The target is holo-[acyl-carrier-protein] synthase from Veillonellaceae: MRCGIDIVQISRIEDMSMNHEKSLSRFFTEREIMYCRQRVRGQYASLAGIFAAKEAFFKALGTGFRKGKWTEVEIDHTDMGAPFFVFYGYYNQTAMALSGYMPALSISHDGDYAVAQVVWEIS

The starting design is an 86-residue minibinder: DALERLFERLMEAAYRFLYRDRGITSADLREMPSDTAFDAFFAYVFMEADRAEPPGEPPIDFSSPEVRRLFDRFMADPEFLEAYER

Structure prediction before any mutation:
Amino acid sequence: MRCGIDIVQISRIEDMSMNHEKSLSRFFTEREIMYCRQRVRGQYASLAGIFAAKEAFFKALGTGFRKGKWTEVEIDHTDMGAPFFVFYGYYNQTAMALSGYMPALSISHDGDYAVAQVVWEIS
Amino acid sequence: DALERLFERLMEAAYRFLYRDRGITSADLREMPSDTAFDAFFAYVFMEADRAEPPGEPPIDFSSPEVRRLFDRFMADPEFLEAYER
């Protein structure tokens, strides 16, 4: 059993989005960006939650971010809005090698902070 | 110049954070693909660095070719990479 948690300041994500827009694609997939932009009032909170989810995943992984790209760890949402991971490339191979279970993910935000928690049964 | 000095200070702070808080050594950094290492430092500067920059300074633009050239130069310097593990 592994876990990871991360807290991200929403205003820092807003700064990245407004002042460093070209850098968003380093950390977010096109689908993640489009999903967040459709949320008129919660766009930056959603981006911050996704960023925190990726950081929490790297913590639960135990090695941290040492290979691959951030966009190989994607957060998608069910029809009910629940977040879940989609892996590509190096992180798909790494996740499959560590466990037959997908990591569980929860995201919340309040005020200027978003938090994400990952709980992962390693088999 | 002023940009280069600011960037050097941020690289030093980021490197010490990565070493002390994440256990990433100079050997690990040399083995990381260049884009991966750059993204790790950028994530630190943007989300983890508190107030390493003086007030009133413009934020460093990590999409800038000059910033990437500075990063590549510091990452190629073995003395820089080893100085902050101790």

The site combines hydrophobic target residues, including Met16, Phe27, Phe51, Phe65 and Trp70, with charged ones such as Arg12, Arg26, Glu55 and Arg66. The binder meets it mainly through helix 3. All structures and binding effects here are computed, and none has been measured. Each variant is built on and compared with the reference, the best design so far.

## Variant 1

Binder Met47 packs against target Arg12, Ile13 and Phe51, while Ala49 makes a backbone hydrogen bond to that arginine. Met47→Tyr/Ala49→Gln is evaluated for binding, and the prediction is unfavorable. The complex cannot be modelled reliably, so contacts offer no explanation.

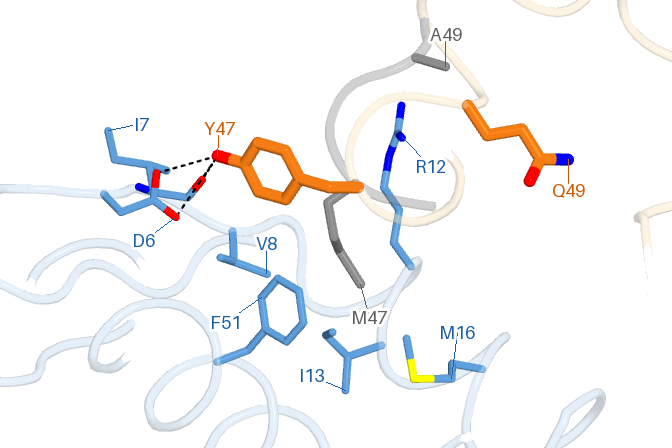
Met47→Tyr/Ala49→Gln near target Arg12, Ile13 and Phe51, with old side chains gray, new ones orange and target residues blue. Dashes in these pictures mark polar contacts in a single prediction; a bond that most other predictions lack is treated as absent in the text.

## Variant 2

Binder Thr36, in helix 3, rests against target loop residues Phe65, Arg66 and Lys67 and hydrogen-bonds to the Gly68 backbone. Introduce Thr36→Gln and the result is a large decline in predicted binding. No dependable pose emerges; glutamine is probably too long for this close approach.

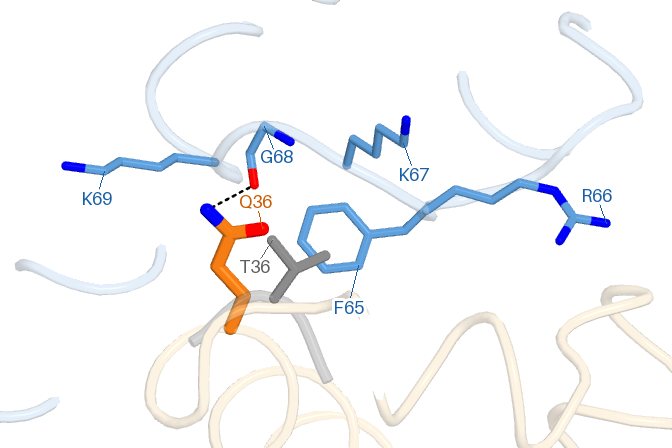
Thr36→Gln beside target Phe65 through Lys69.

## Variant 3

Binder Ala43 touches target Phe27, while the binder's loop residues Pro54 and Glu57 lack steady contacts. Ala43→Gln/Pro54→Phe/Glu57→Val yields a predicted tighter binder, which becomes the reference. Gln43 additionally reaches target Phe51 and Trp70 and hydrogen-bonds to Glu55. Val57 meets target Asp15 and His20, while Phe54 stays unengaged. Fuller packing may explain the gain, though no change is isolated.

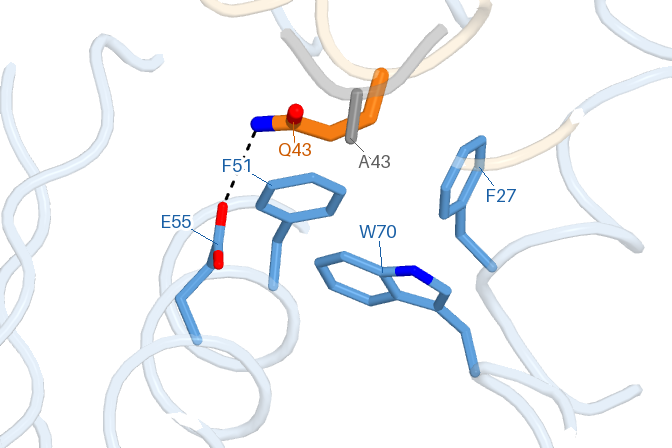
Ala43→Gln among target Phe27, Phe51, Glu55 and Trp70.

## Variant 4

Should the binder carry Thr36→Asp, replacing the hydroxyl bonded to target Gly68, its affinity is expected to fall sharply. The model cannot place it confidently. Aspartate likely suits the loop poorly because it brings a charge and cannot donate a side-chain hydrogen bond.

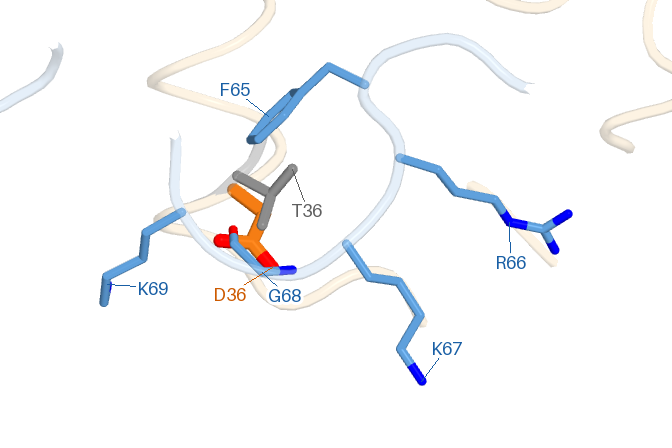
Thr36→Asp beside target Phe65 through Lys69.

## Variant 5

Binder Gln43 bonds to target Glu55, binder Glu48 lies near that same acid, and Ala49 bonds to target Arg12. For Gln43→Met/Glu48→Gly/Ala49→Gly, the computed verdict is unfavorable. Met43 keeps target Phe27 and Phe51 but loses Trp70, and both hydrogen bonds disappear. These losses, perhaps with glycine's flexibility, seem to outweigh any relief of charge repulsion.

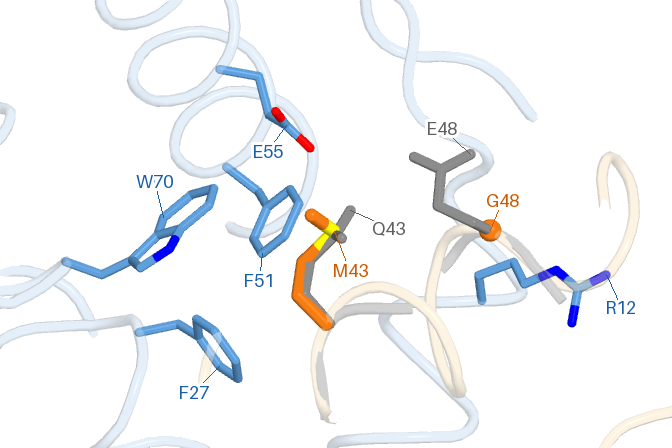
Gln43→Met/Glu48→Gly with target Arg12, Phe27, Phe51, Glu55 and Trp70.

## Variant 6

Binder Pro33 touches target Lys67, Asp39 forms a salt bridge with target Arg26, and Phe42 covers target Met16, Ser23, Arg26 and Phe27. Introduce Pro33→Arg/Asp39→Glu/Phe42→His and predicted binding declines steeply. Without a reliable structure, a disturbed salt bridge and poorer hydrophobic packing are only possibilities.

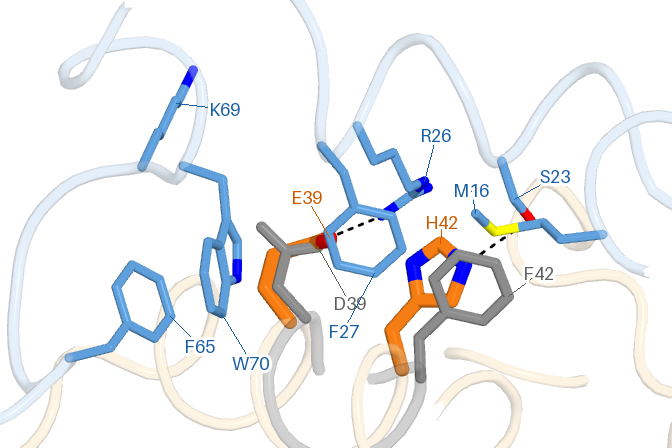
Asp39→Glu/Phe42→His near target Met16, Arg26, Phe27 and Phe65.

## Variant 7

Binder Phe38 and Asp39 both engage target Arg26, by packing and by charge. Phe38→His/Asp39→Gln yields a much looser binder in the prediction. Its placement is uncertain, but neutral glutamine cannot preserve the salt bridge, which may contribute.

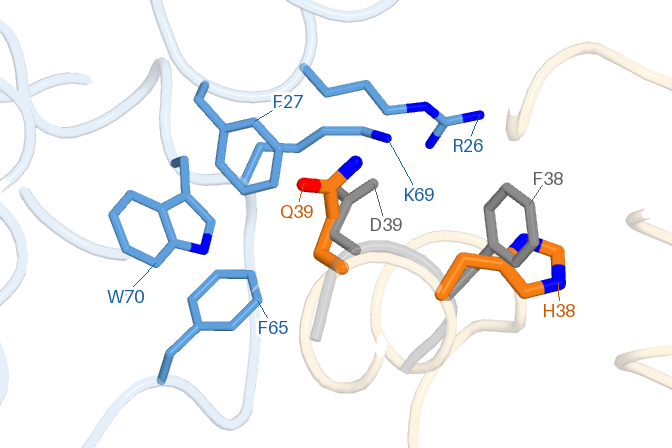
Phe38→His/Asp39→Gln, laid onto the reference pose, near target Arg26 and Phe65.

## Variant 8

Thr36→Ser/Glu48→Gln alters the binder's partner for target Gly68 and its acid near target Glu55. With both changes, affinity is expected to hold about steady, and the reference stands. Ser36 loses target Arg66 but keeps the Gly68 bond, suggesting that a small hydroxyl side chain suffices. Gln48 only grazes the target.

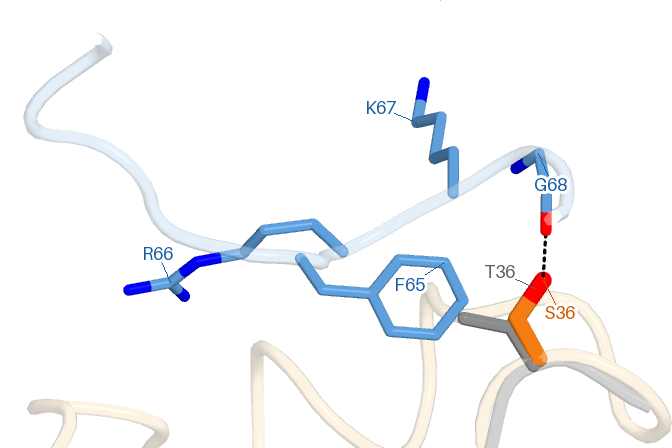
Thr36→Ser beside target Phe65 through Gly68.

## Variant 9

Binder Phe42 and Gln43 both contact target Phe27, and the glutamine bonds to target Glu55. Phe42→Met/Gln43→Ile is evaluated, and the prediction is favorable, making it the reference. Met42 touches only target Arg26 and Phe27. Ile43 retains all three aromatic contacts without the hydrogen bond, and binder Asp39 and Phe46 now reach target Phe27. Repacking around that ring may compensate for the lost bond.

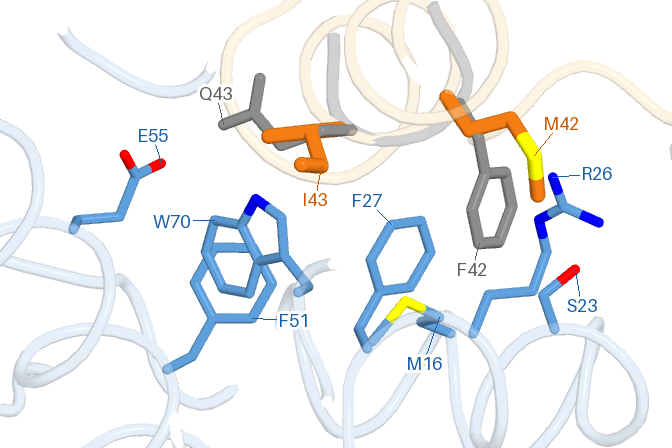
Phe42→Met/Gln43→Ile among target Arg26, Phe27, Phe51, Glu55 and Trp70.

## Variant 10

Binder Gly23 makes a backbone hydrogen bond to target Arg66, and Ile43 sits among the target's aromatic rings. Introduce Gly23→Trp/Ile43→Phe and modelled binding drops greatly. Trp23 keeps the bond, but Phe43 also abuts target Glu55, and binder Asp39 and Phe46 leave target Phe27. Crowding by either new ring is plausible.

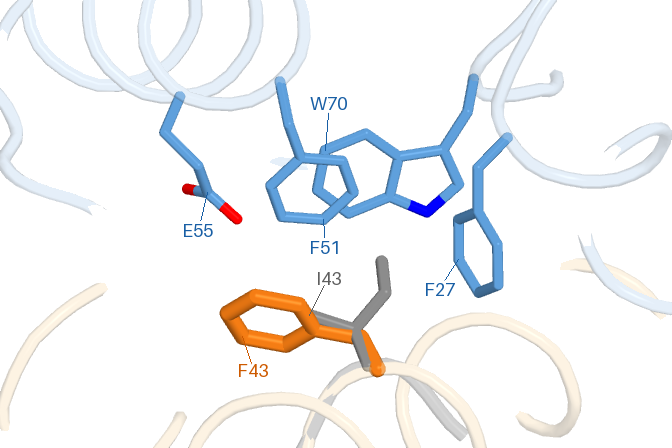
Ile43→Phe among target Phe27, Phe51, Glu55 and Trp70.

## Variant 11

Binder Arg22, in helix 1, pairs with target Glu55. Phe46 covers target Met16, His20, Ser23 and Phe27, and Val57 touches target Asp15 and His20. Arg22→Met/Phe46→Tyr/Val57→Ser is predicted to yield a far looser binder. The salt bridge vanishes, Ser57 leaves target His20, and Tyr46 bonds to that histidine but loses target Ser23 and Phe27. The new bond apparently cannot repay these losses.

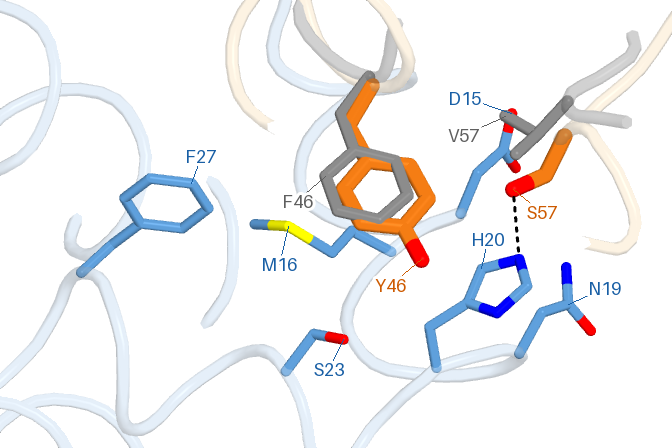
Phe46→Tyr/Val57→Ser near target Asp15, Met16, His20 and Phe27.

## Variant 12

Binder Tyr15, in helix 1, has no steady target contact, while Ile43 touches target Phe27, Phe51 and Trp70. Should the binder carry Tyr15→Leu/Ile43→Gln, its affinity is expected to rise, and this becomes the reference. Leu15 remains off the interface. Gln43 keeps the packing and restores the bond to target Glu55, a plausible benefit, although Leu15 could help indirectly.

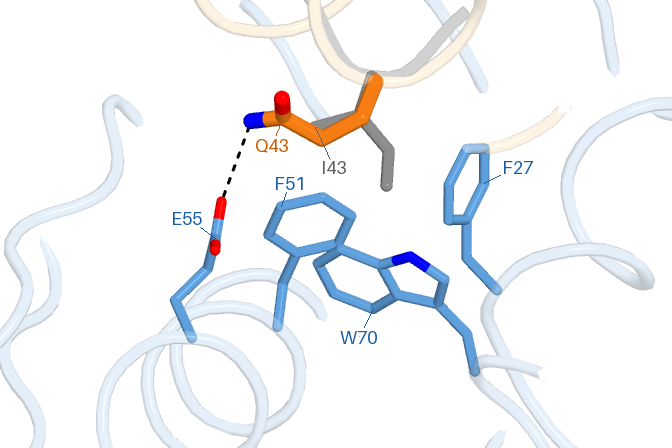
Ile43→Gln among target Phe27, Phe51, Glu55 and Trp70.

## Variant 13

Binder Ala40 brushes target Phe65, Gln43 bonds to target Glu55, and Phe46 covers target Met16, His20 and Ser23. For Ala40→Tyr/Gln43→Met/Phe46→Thr, the computed verdict is strongly unfavorable. Tyr40 bonds to the target Phe65 backbone, but Met43 loses its hydrogen bond, and Thr46 gives up target Ser23 and a backbone bond to Arg12. These losses may outweigh the gains.

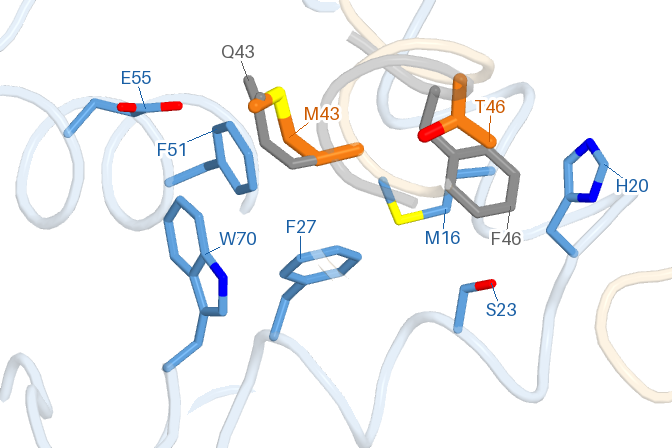
Gln43→Met/Phe46→Thr with target Met16, His20, Phe27 and Glu55.

## Variant 14

Binder loop residue Ile24 only skims target Arg66. Introduce Ile24→Leu and predicted binding shows no real shift, so the reference stays. Leu24 packs more fully against the arginine, a contact that seems to add little.

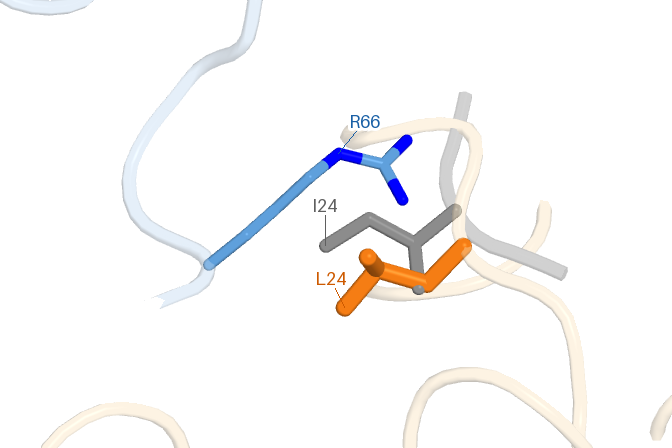
Ile24→Leu beside target Arg66.

## Variant 15

Binder loop residue Arg51 lies against target Arg12 despite their like charges. Arg51→Tyr yields a binder computed to be about equivalent to the reference, and is not kept. Tyr51 hardly reaches the arginine, so reduced repulsion and lost packing may cancel.

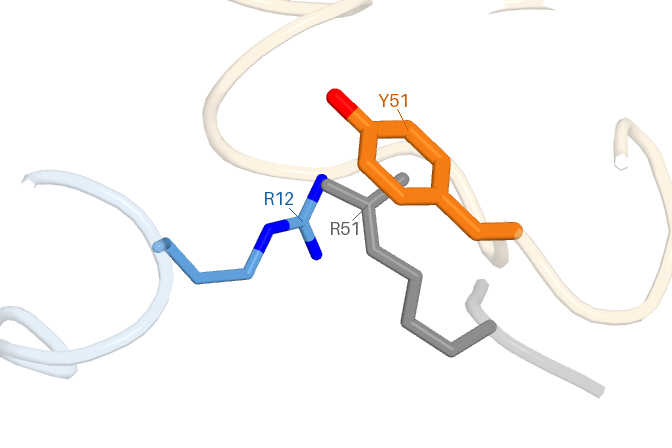
Arg51→Tyr beside target Arg12.

## Variant 16

Binder Thr36 bonds to target Gly68, and Val57 touches target His20. Should the binder carry Thr36→Met/Val57→Arg, its affinity is expected to fall steeply. No trustworthy pose results. Methionine's length and lack of a hydroxyl fit the earlier losses at position 36, though Arg57 may contribute.

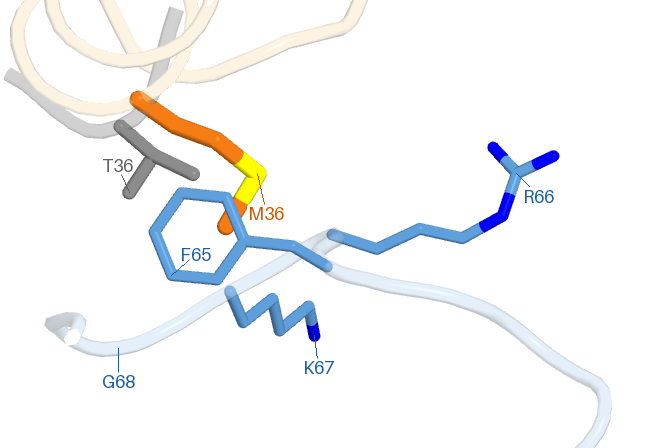
Thr36→Met beside target Phe65 through Gly68.

## Variant 17

Binder Met42 contacts target Ser23, Arg26 and Phe27. Met42→Leu is evaluated, and the prediction is favorable, so it becomes the reference. Leu42 touches only target Phe27, but binder Phe46 regains that ring, Met47 makes a backbone bond to target Arg12, and Arg51 pairs with target Asp15. The compact leucine may let its neighbors seat better.

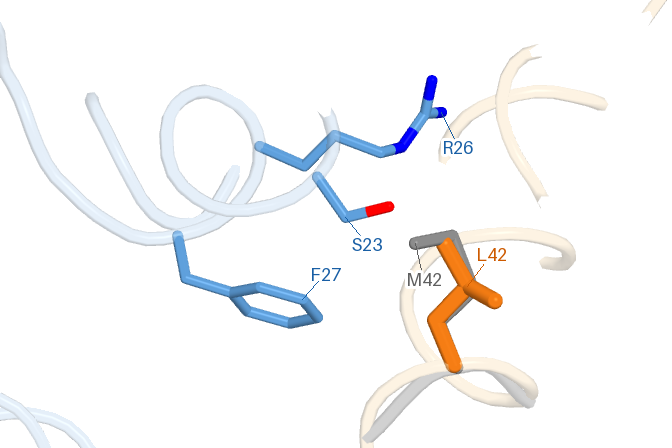
Met42→Leu near target Ser23, Arg26 and Phe27.

## Variant 18

Binder Arg22 pairs with target Glu55, and Phe46 spans target Met16, His20, Ser23 and Phe27. Introduce Arg22→Gly/Phe46→Asp and predicted binding declines sharply. The pose is unresolved; removing a salt bridge and putting charge on a largely nonpolar patch could both be costly.

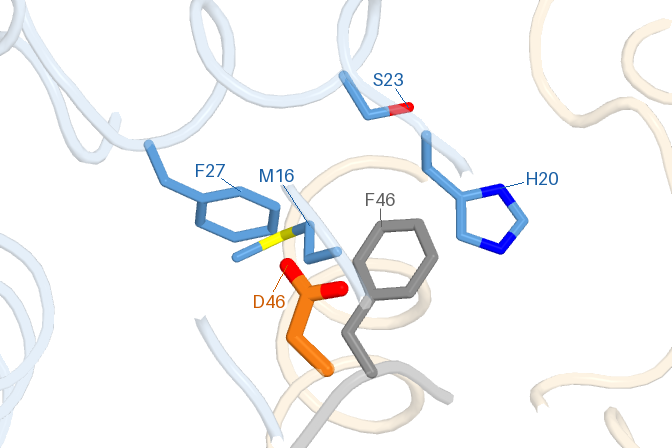
Phe46→Asp, laid onto the reference pose, near target Met16, His20, Ser23 and Phe27.

## The resulting design

Variant 17 is the best overall and is predicted to bind far better than the start, with a confidently modelled interface. It carries Tyr15→Leu/Phe42→Leu/Ala43→Gln/Pro54→Phe/Glu57→Val.

Its sequence is: DALERLFERLMEAALRFLYRDRGITSADLREMPSDTAFDAFLQYVFMEADRAEFPGVPPIDFSSPEVRRLFDRFMADPEFLEAYER

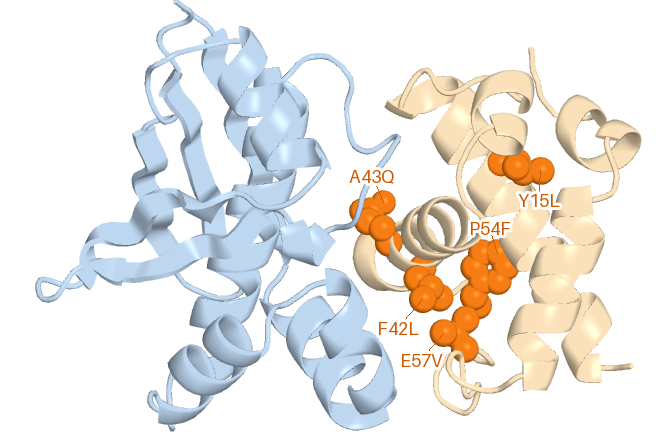
The final complex, with the target pale blue, the binder pale orange and side chains that differ from the start as orange spheres.

The predictions favor an interface carried by binder helix 3. Position 36 needs a small hydroxyl residue, threonine or serine, for the target Gly68 backbone. Leucine at 42 suits target Phe27, and glutamine at 43 combines packing on the target's aromatic rings with a bond to its Glu55, although isoleucine is also accommodated.

Less directly, since the evidence comes from combined changes, the predictions favor keeping binder Phe38 and Asp39 against target Arg26, hydrophobic Phe46 and Met47 against the target's helices, and Arg22 opposite target Glu55. They disfavor long or charged residues at 36 most clearly, and more tentatively an aromatic ring at 43 or more polar replacements at 42 and 46.